Designing an antibody against ribosome-binding factor A

The target is ribosome-binding factor A from Spirochaetota, a bacterial protein that helps the small ribosomal subunit mature. The sequence used may represent a single domain.

Target sequence: MAENIRLRRVESSIQNEIGMMILRQMIKDPRVTETMTVTRVEVSKDIAYAKVYISSLAGEHSLEEGVQALNHAAGFIQARVARQIKTKNTPKLRFFEDHSIELGVEMTRKLEELDR

The starting binder is an antibody Fv: VH: EVQLVESGGGLVQPGGSLRLSCATSGFTFSLYHMSWVRQPPGKALEWLGFIRIKRHGETTEYSASVKGRFSISRDNSQSILYLQMNTLRAEDSATYYCARVNKNDYAMDYWGQGTSVTVSS VL: DIVMTQSPSSLAVSAGEKVTMSCKSSQSLLNSYDNGNYLAWYQQKPGQSPKLLIYWVEFRASGVPDRFTGSGSGTDFTLTINGVQAEDLAVYYCKQYDKGITFGGGTKLELK

A model of the two together, with the target as the first chain:
């Protein structure tokens, strides 16, 4: 129970720091835009790696390219996150497209088709 | 729950043709690349090919062992993946699996139960 | 084509032991677009379909226990099982997916 609270705090810190880096345009790749949002961070129990989920207001083409750019810059992002979190080691970062909104819409459409 | 169910396997003579189907449910089929993998009895997994999502042109790639003989297609409206196998040989005898391929990591995160193909005279 | 070579082809260990198995690729699997090594591990228990174990070298798939760890880069990769359990009896395959897709020949894990 106490370790779950610790992991959630690390996840929130990572989410906040990466969100601020995107907002302030600290990642110098034009594929990373301010329309991108960190929706979720999942840190492994040993804090060896973190999965960072990204959504975008600008559509799927922009999201795919932005996630590729974030992954290319993951070492730079990790180094800046390391200054802000209070863990012994900073997790390696990997960025993922978050399609939860699109999956929810598609599931609703399929359910409506079944109700016919 | 994610499900992939292969069908269409059976006994076929050398030189024959067979079409396998992979019915899918529990996920948005059009958002995933799809792949076919086979495993001869007692042998290693062998990748056969995959087909990309529509946004990536639904392009296909094949292993050298089946290129020109097998073709992969998909029906996004029915959420079905197909494998057309032509000019079958004895070495094509195997269990055939379909697998979902995540476009983010290209991992085959869900697999079907497999369908058996036996090429024998 | 990228050739994937696994070693050993089989091994037998007692429950609770640490197991290490090797996967080597004929070319580097580091992808310049996203700086990732495109290497995954699959587990196939007897009579079952393969199951994704690890992707991008070290990331565990959902539900995979912490005793499974992946490591390596470039051409040399390792799967480690810390404290092998009875349910780990399987054949383990590595797979590259950087240029096409190629499976290794597998490592069969047997328990004494």
């Amino acid at each position: 129970m106490a370790e779950n609270i610790r992991l959630r705090r690390v996840e929130s810190s990572i989410q906040n720091e990466i969100g601020m880096m995107i907002l302030r345009q600290m990642i110098k790749d034009p594929r990373v835009t301010e329309t991108m949002t960190v929706t979720r961070v999942e840190v492994s129990k040993d804090i060896a790696y973190a999965k960072v989920y990204i959504s975008s207001l600008a559509g799927e083409h922009s999201l795919e390219e932005g996630v590729q750019a974030l992954n290319h810059a993951a070492g730079f992002i990790q180094a800046r996150v390391a200054r802000q979190i209070k863990t012994k080691n900073t997790p390696k970062l990997r960025f993922f497209e978050d399609h939860s909104i699109e999956l929810g819409v598609e599931m609703t459409r399929k359910l409506e088709e079944l109700d016919r | 729950e994610v499900q992939l169910v292969e069908s269409g396997g059976g006994l076929v003579q050398p030189g024959g043709s067979l079409r396998l189907s992979c019915a899918t449910s529990g996920f948005t089929f059009s958002l995933y690349h799809m792949s076919w993998v086979r495993q001869p009895p007692g042998k290693a997994l062998e990748w056969l090919g995959f087909i990309r999502i529509k946004r990536h042109g639904e392009t296909t790639e094949y292993s050298a062992s089946v290129k020109g003989r097998f073709s992969i297609s998909r029906d996004n409206s029915q959420s079905i993946l197909y494998l057309q196998m032509n000019t079958l040989r004895a070495e094509d005898s195997a269990t055939y699996y379909c697998a979902r391929v995540n476009k983010n990591d290209y991992a085959m995160d869900y697999w079907g139960q497999g369908t058996s193909v036996t090429v024998s005279s | 084509d990228i050739v994937m070579t696994q070693s050993p082809s089989s091994l037998a260990v007692s429950a609770g032991e640490k197991v290490t198995m090797s996967c080597k690729s004929s070319q580097s699997l580091l992808n310049s677009y996203d700086n990732g090594n495109y290497l995954a591990w699959y587990q196939q228990k007897p009579g079952q379909s393969p199951k994704l174990l690890i992707y991008w070298v070290e990331f565990r798939a959902s539900g995979v226990p912490d005793r499974f760890t992946g490591s390596g880069s470039g051409t040399d990769f390792t799967l480690t099982i810390n404290g092998v359990q009875a349910e780990d009896l399987a054949v383990y395959y590595c797979k590259q997916y950087d240029k096409g897709i190629t499976f290794g020949g597998g490592t069969k894990l047997e328990l004494k």

The site spans a helical stretch from Glu60 to His72 and neighboring strands bearing Tyr49, Lys51, Arg94, Phe96 and Glu97. Numbering is sequential along each chain rather than following an antibody scheme. Binder residues are marked heavy or light, and unmarked residues are the target's. All structures and binding effects here are computed, not measured in a laboratory. Each step is compared with the baseline, the best design up to that point.

What happens on changing light tyrosine 33 and light asparagine 35 both to aspartate? The pair is predicted to diminish binding. The original CDR-L1 residues only graze the target, light Tyr33 near Gln68 and His72, and light Asn35 near Asn71 and His72. The variant has no reliable modelled position, so its contacts are unknown. Acids on both sides of light Asp34 may crowd too much negative charge into one loop.

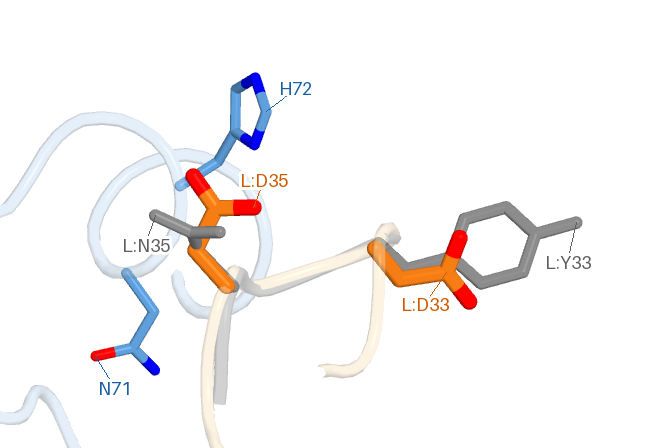
Light tyrosine 33 and asparagine 35 to aspartate, near Asn71 and His72, with old side chains gray, new ones orange and target residues blue. Each close-up shows one of several predicted models, with close polar atoms joined by dashes; only those that persist from model to model count as bonds in the text.

What about heavy leucine 31 to histidine, heavy lysine 103 to asparagine, light aspartate 34 to asparagine and light phenylalanine 59 to glutamine? Together they are predicted to be strongly deleterious, and the complex cannot be modelled with confidence. In the baseline, heavy Leu31 touches Glu102, heavy Lys103 forms a salt bridge with Glu97, light Asp34 forms one with Arg94, and light Phe59 lies against Tyr49, Lys51 and Arg94. Charges and an aromatic ring vanish together, so no single loss can be blamed.

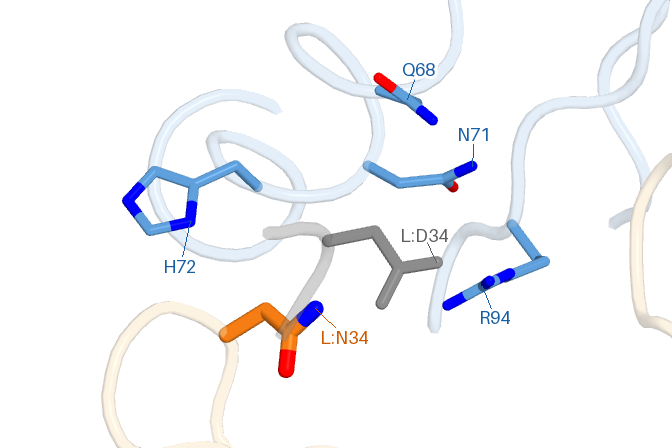
Light aspartate 34 to asparagine beside Asn71 and Arg94, with the variant laid onto the earlier pose.

How does the design fare with heavy histidine 56 to tyrosine, heavy asparagine 104 to histidine, and light tyrosine 33 and asparagine 35 again to aspartate? Predicted binding falls sharply, with no dependable placement. Heavy His56 normally hydrogen-bonds to Glu64, while heavy Asn104 touches Phe96 and bonds to the Glu97 backbone. Larger rings may disturb these polar contacts, though the aspartates are already unfavorable without them.

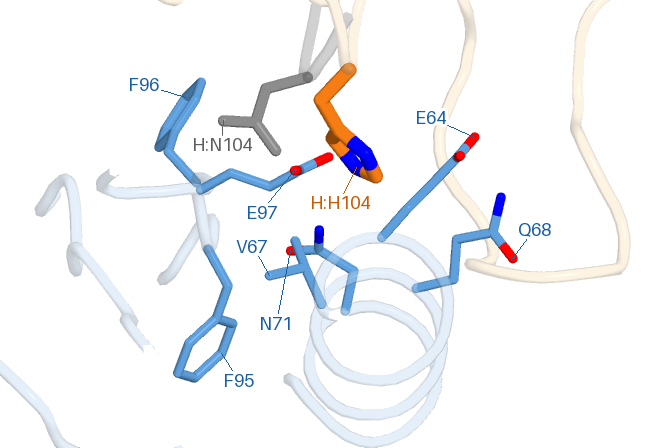
Heavy asparagine 104 to histidine, near Glu64, Phe96 and Glu97.

What does light tyrosine 55 to glutamate do alone? This framework replacement is predicted to boost binding, and it enters the baseline. The tyrosine hydrogen-bonds to Lys51 and rests against Phe96, and glutamate keeps only the Phe96 contact. Elsewhere, heavy Asn104 gains a hydrogen bond to Glu97, and heavy Leu31 shifts from Glu102 to Glu60. An acid may suit the positive surroundings of Lys51, but no salt bridge appears, so the contacts do not fully explain the gain.

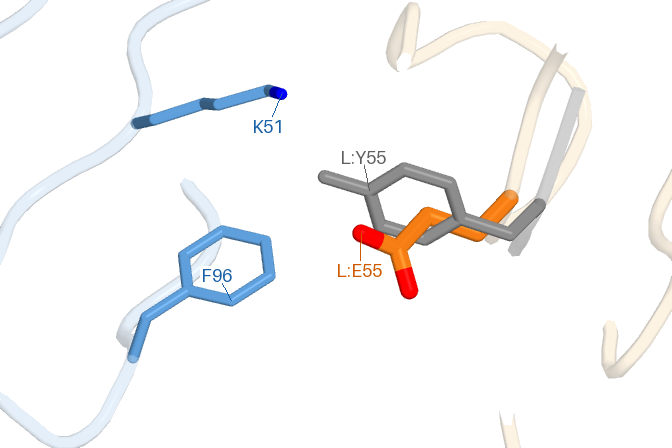
Light tyrosine 55 to glutamate, beside Lys51 and Phe96.

What follows from light tyrosine 33 to phenylalanine with light phenylalanine 59 to serine? The combination is predicted to impair binding severely and gives no trustworthy complex. In the current baseline, light Tyr33 touches His72 and hydrogen-bonds to Arg31, a bond that phenylalanine has no hydroxyl to make. Light Phe59 covers Tyr49, Lys51 and Lys92 through Arg94. Serine is probably too small to cover that surface, although its effect is not isolated.

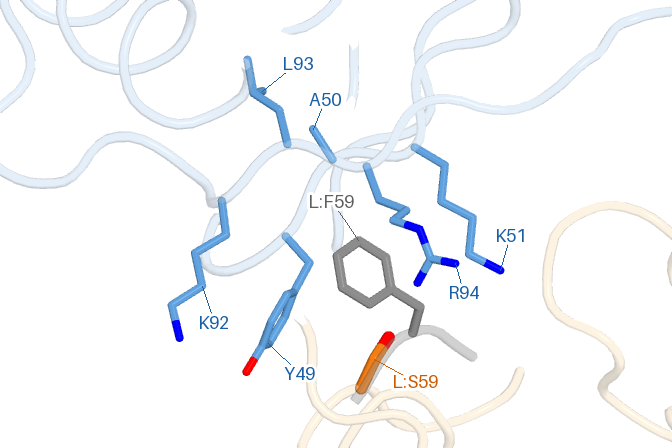
Light phenylalanine 59 to serine, facing Tyr49, Lys51 and Lys92 through Arg94.

Next, what about light glycine 36 to lysine and light alanine 61 to aspartate? This variant is far inferior by the score, and its position on the target is uncertain. The original residues just brush Arg94 and Lys51, respectively. Lysine would bring bulk and like charge toward Arg94, while aspartate might complement Lys51. Either could also distort its loop, and the sparse contacts leave the cause open.

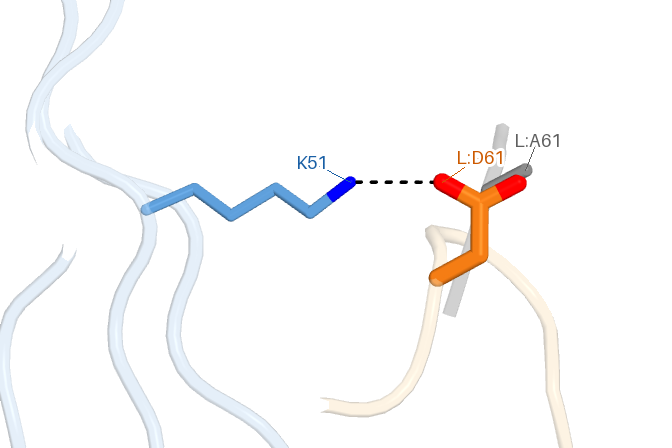
Light alanine 61 to aspartate, near Lys51.

What is the effect of light tryptophan 56 to aspartate? A large loss of binding is predicted, with no convincing bound arrangement. The CDR-L2 tryptophan lies against Arg94 and Phe96, where its broad ring suits both the flat, positive end of an arginine and another aromatic ring. Because this replacement stands alone, it suggests that a short acid cannot substitute for that surface, even beside a positive charge.

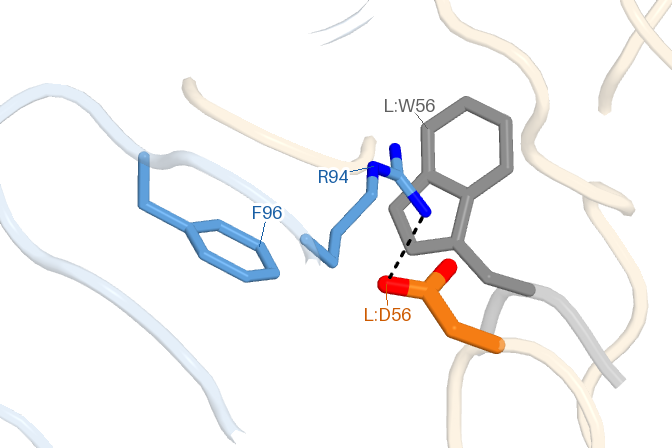
Light tryptophan 56 to aspartate, beside Arg94 and Phe96.

What comes of heavy arginine 55 to tyrosine, light aspartate 34 to glutamine, light tryptophan 56 to glutamate and light arginine 60 to methionine? The set is predicted to diminish binding greatly, again leaving the complex unresolved. Heavy Arg55 loses the charge that pairs with Glu60 and Glu64, and light Asp34 the charge that pairs with Arg94. Light Arg60 gives up a side chain that bonds to Tyr49. Removing the light Trp56 ring might be damaging enough, judging by the previous step.

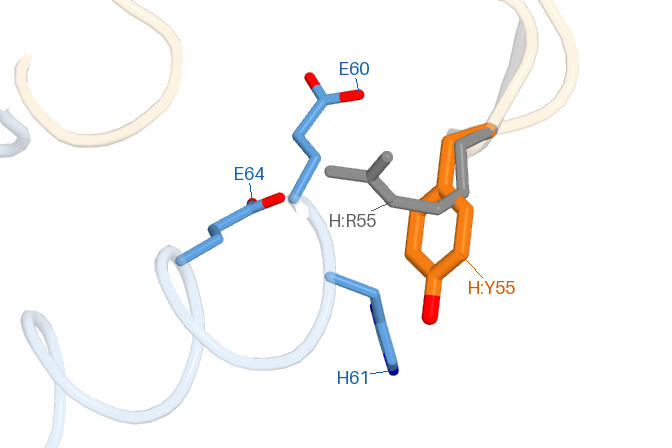
Heavy arginine 55 to tyrosine near Glu60, His61 and Glu64, with the variant laid onto the earlier pose.

How do heavy lysine 103 to arginine and light phenylalanine 59 to methionine perform? They are predicted to improve binding, and both join the baseline. In CDR-H3, the lysine forms salt bridges with Glu60 and Glu97, whereas the arginine pairs with Glu60 and Glu102 and touches His99. Its spread-out positive charge plausibly suits this acidic patch. Light Met59 retains Tyr49, Lys51 and Arg94 but loses Lys92 and Leu93. The credit belongs to the pair.

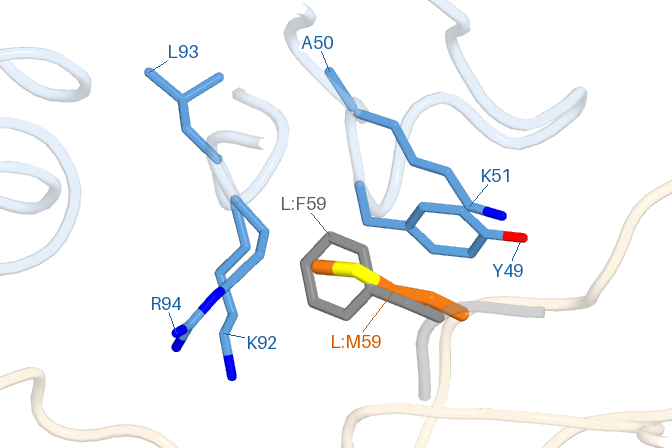
Light phenylalanine 59 to methionine, facing Tyr49, Lys51 and Arg94.

What about heavy leucine 31 to glutamine, light asparagine 35 to threonine and light methionine 59 back to phenylalanine? The result is predicted to be neutral, so the baseline stands. Heavy Gln31 touches Glu60 instead of Glu102 and Leu103, and neither residue at light 35 holds a steady contact. Light Phe59 recovers Lys92 and Leu93, while heavy Arg103 loses its bridge to Glu102. These gains and losses may cancel.

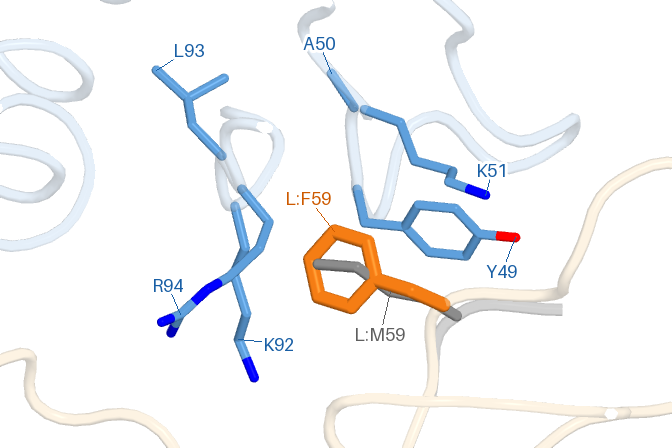
Light methionine 59 to phenylalanine, facing Tyr49, Lys51 and Lys92 through Arg94.

And heavy leucine 31 to glutamine paired with light tyrosine 33 to lysine? Predicted binding is essentially unchanged, and neither replacement is adopted. Heavy Gln31 keeps only the Leu103 contact. Light Lys33 touches Gln68, giving up the tyrosine's bonds to Arg31 and His72, while light Asn35 picks up a bond to the His72 backbone. The tyrosine's contacts therefore seem dispensable.

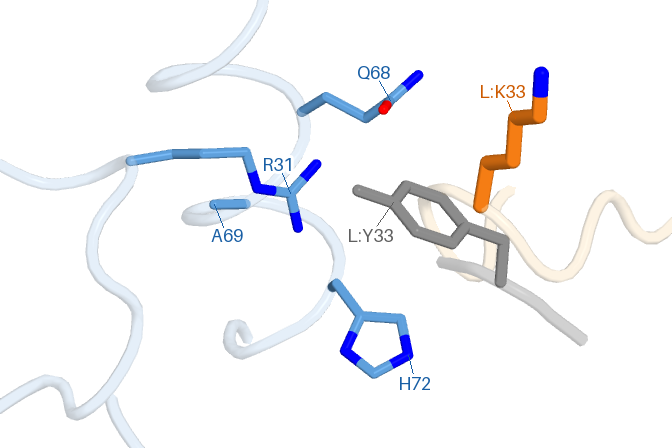
Light tyrosine 33 to lysine, near the target's Arg31, Gln68 and His72.

What happens with heavy arginine 103 back to lysine and heavy asparagine 104 to histidine? This step is predicted to be highly deleterious. The lysine bridges to Glu97 in place of Glu60 and Glu102. The histidine touches Glu64, Val67 and Gln68 and bonds to Glu97, but lacks the asparagine's backbone bond and Phe96 contact. Since earlier baselines accommodate lysine, the bulkier histidine is the likelier problem, though this is an inference.

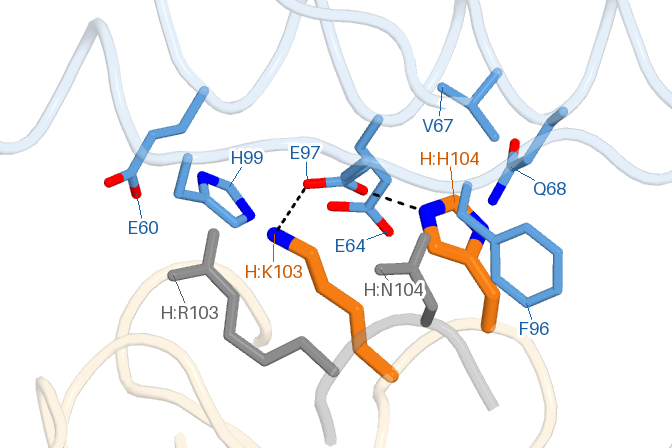
Heavy arginine 103 to lysine and asparagine 104 to histidine, among Glu60, Glu64, Phe96 and Glu97.

Within the light chain, what results from tyrosine 33 to lysine, asparagine 35 to threonine, glutamate 58 to isoleucine and methionine 59 to phenylalanine? The group is predicted to be beneficial and becomes the baseline. Light Lys33 again touches Gln68, and light Thr35 now bonds to the Asn71 backbone and meets His72. Light Phe59 keeps the methionine's partners. Light Ile58 trades a salt bridge with Lys92 for nonpolar contact while staying against Tyr49. It is the only replacement here not seen in a neutral step, which hints at a contribution without isolating one.

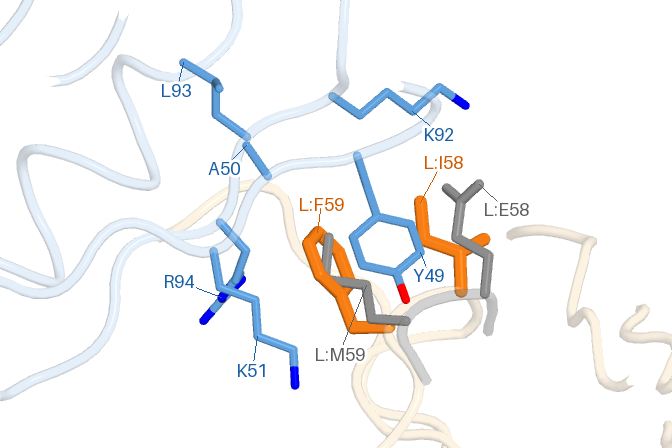
Light glutamate 58 to isoleucine and methionine 59 to phenylalanine, beside Tyr49, Lys51, Lys92 and Arg94.

What about heavy leucine 31 to glutamine, light aspartate 34 to methionine and light tyrosine 38 to alanine? They are predicted to boost binding, and all are carried forward. Heavy Gln31 moves from Glu102 and Leu103 to Glu60, and heavy Arg103 leaves His99 and Glu102 while gaining a bond to the Glu60 backbone. Light Met34 bonds to Arg94 through its own backbone, so the former salt bridge is apparently not essential. Light Ala38 drops the tyrosine's faint contact with Arg94. The loops may settle better, but the individual contributions are unknown.

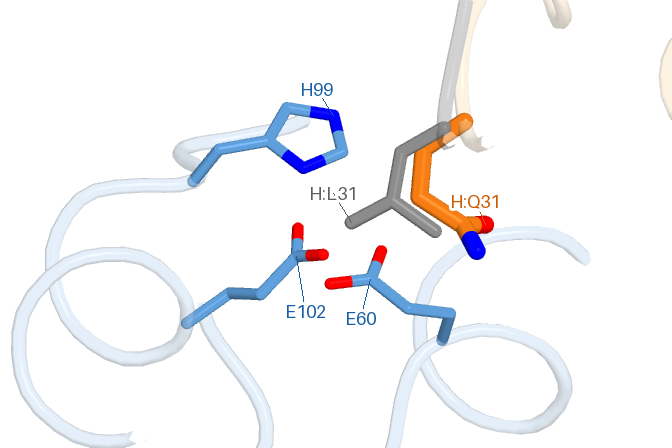
Heavy leucine 31 to glutamine near Glu60, His99 and Glu102, with the old binder laid onto the new pose.

How does the design respond to heavy arginine 103 to glycine, heavy asparagine 104 to tyrosine and light phenylalanine 59 to methionine? Binding is predicted to suffer greatly, and the baseline stays. Glycine forfeits salt bridges with Glu60, Glu64 and Glu97. Tyrosine bonds to Asn71 and Arg94, but loses the asparagine's bonds to Gln68, Glu97 and the Glu64 backbone. Light Met59 loses Leu93. Because that methionine is tolerated earlier, the CDR-H3 replacements are the more probable cause.

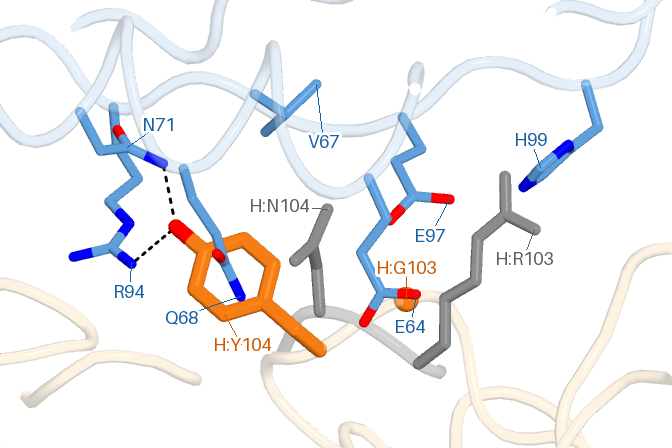
Heavy arginine 103 to glycine and asparagine 104 to tyrosine, near Glu64, Gln68, Arg94 and Glu97.

The best design overall carries heavy Gln31 and Arg103 with light Lys33, Met34, Thr35, Ala38, Glu55 and Ile58. It is far superior to the start by the score, and its interface is modelled with confidence.

Its sequence is: VH: EVQLVESGGGLVQPGGSLRLSCATSGFTFSQYHMSWVRQPPGKALEWLGFIRIKRHGETTEYSASVKGRFSISRDNSQSILYLQMNTLRAEDSATYYCARVNRNDYAMDYWGQGTSVTVSS VL: DIVMTQSPSSLAVSAGEKVTMSCKSSQSLLNSKMTGNALAWYQQKPGQSPKLLIEWVIFRASGVPDRFTGSGSGTDFTLTINGVQAEDLAVYYCKQYDKGITFGGGTKLELK

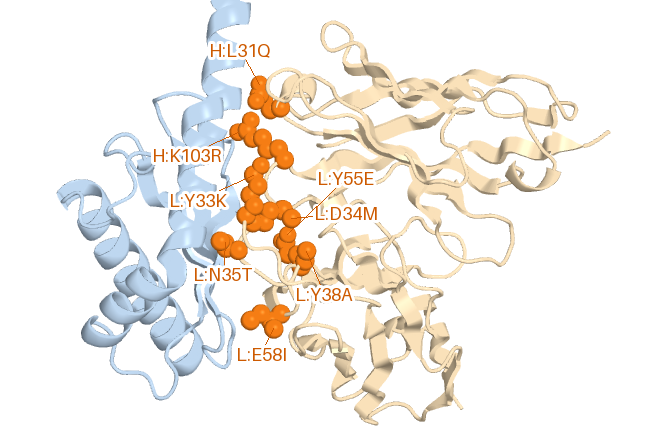
The final complex, with the target pale blue, the binder pale orange and side chains that differ from the start as orange spheres.

The predictions favor positive charge facing the target's acidic patch, with heavy Arg103 among Glu60, Glu64 and Glu97, and heavy Arg55 beside Glu64. Next to these they favor polar hydrogen-bonding residues, heavy His56 and the compact heavy Asn104. Across the strands they favor broad or nonpolar side chains: light Trp56 against Arg94, phenylalanine or methionine at light 59, and light Ile58 beside Tyr49, with light Arg60 bonding to Tyr49 and Lys51. Glutamate is preferred to tyrosine at light 55, near Phe96.

The predictions most clearly disfavor an acid in place of light Trp56, and paired aspartates at light 33 and 35. With less certainty, because these replacements come in groups, they also argue against rings at heavy 104, losing the positive charge at heavy 103, and polar side chains at light 59.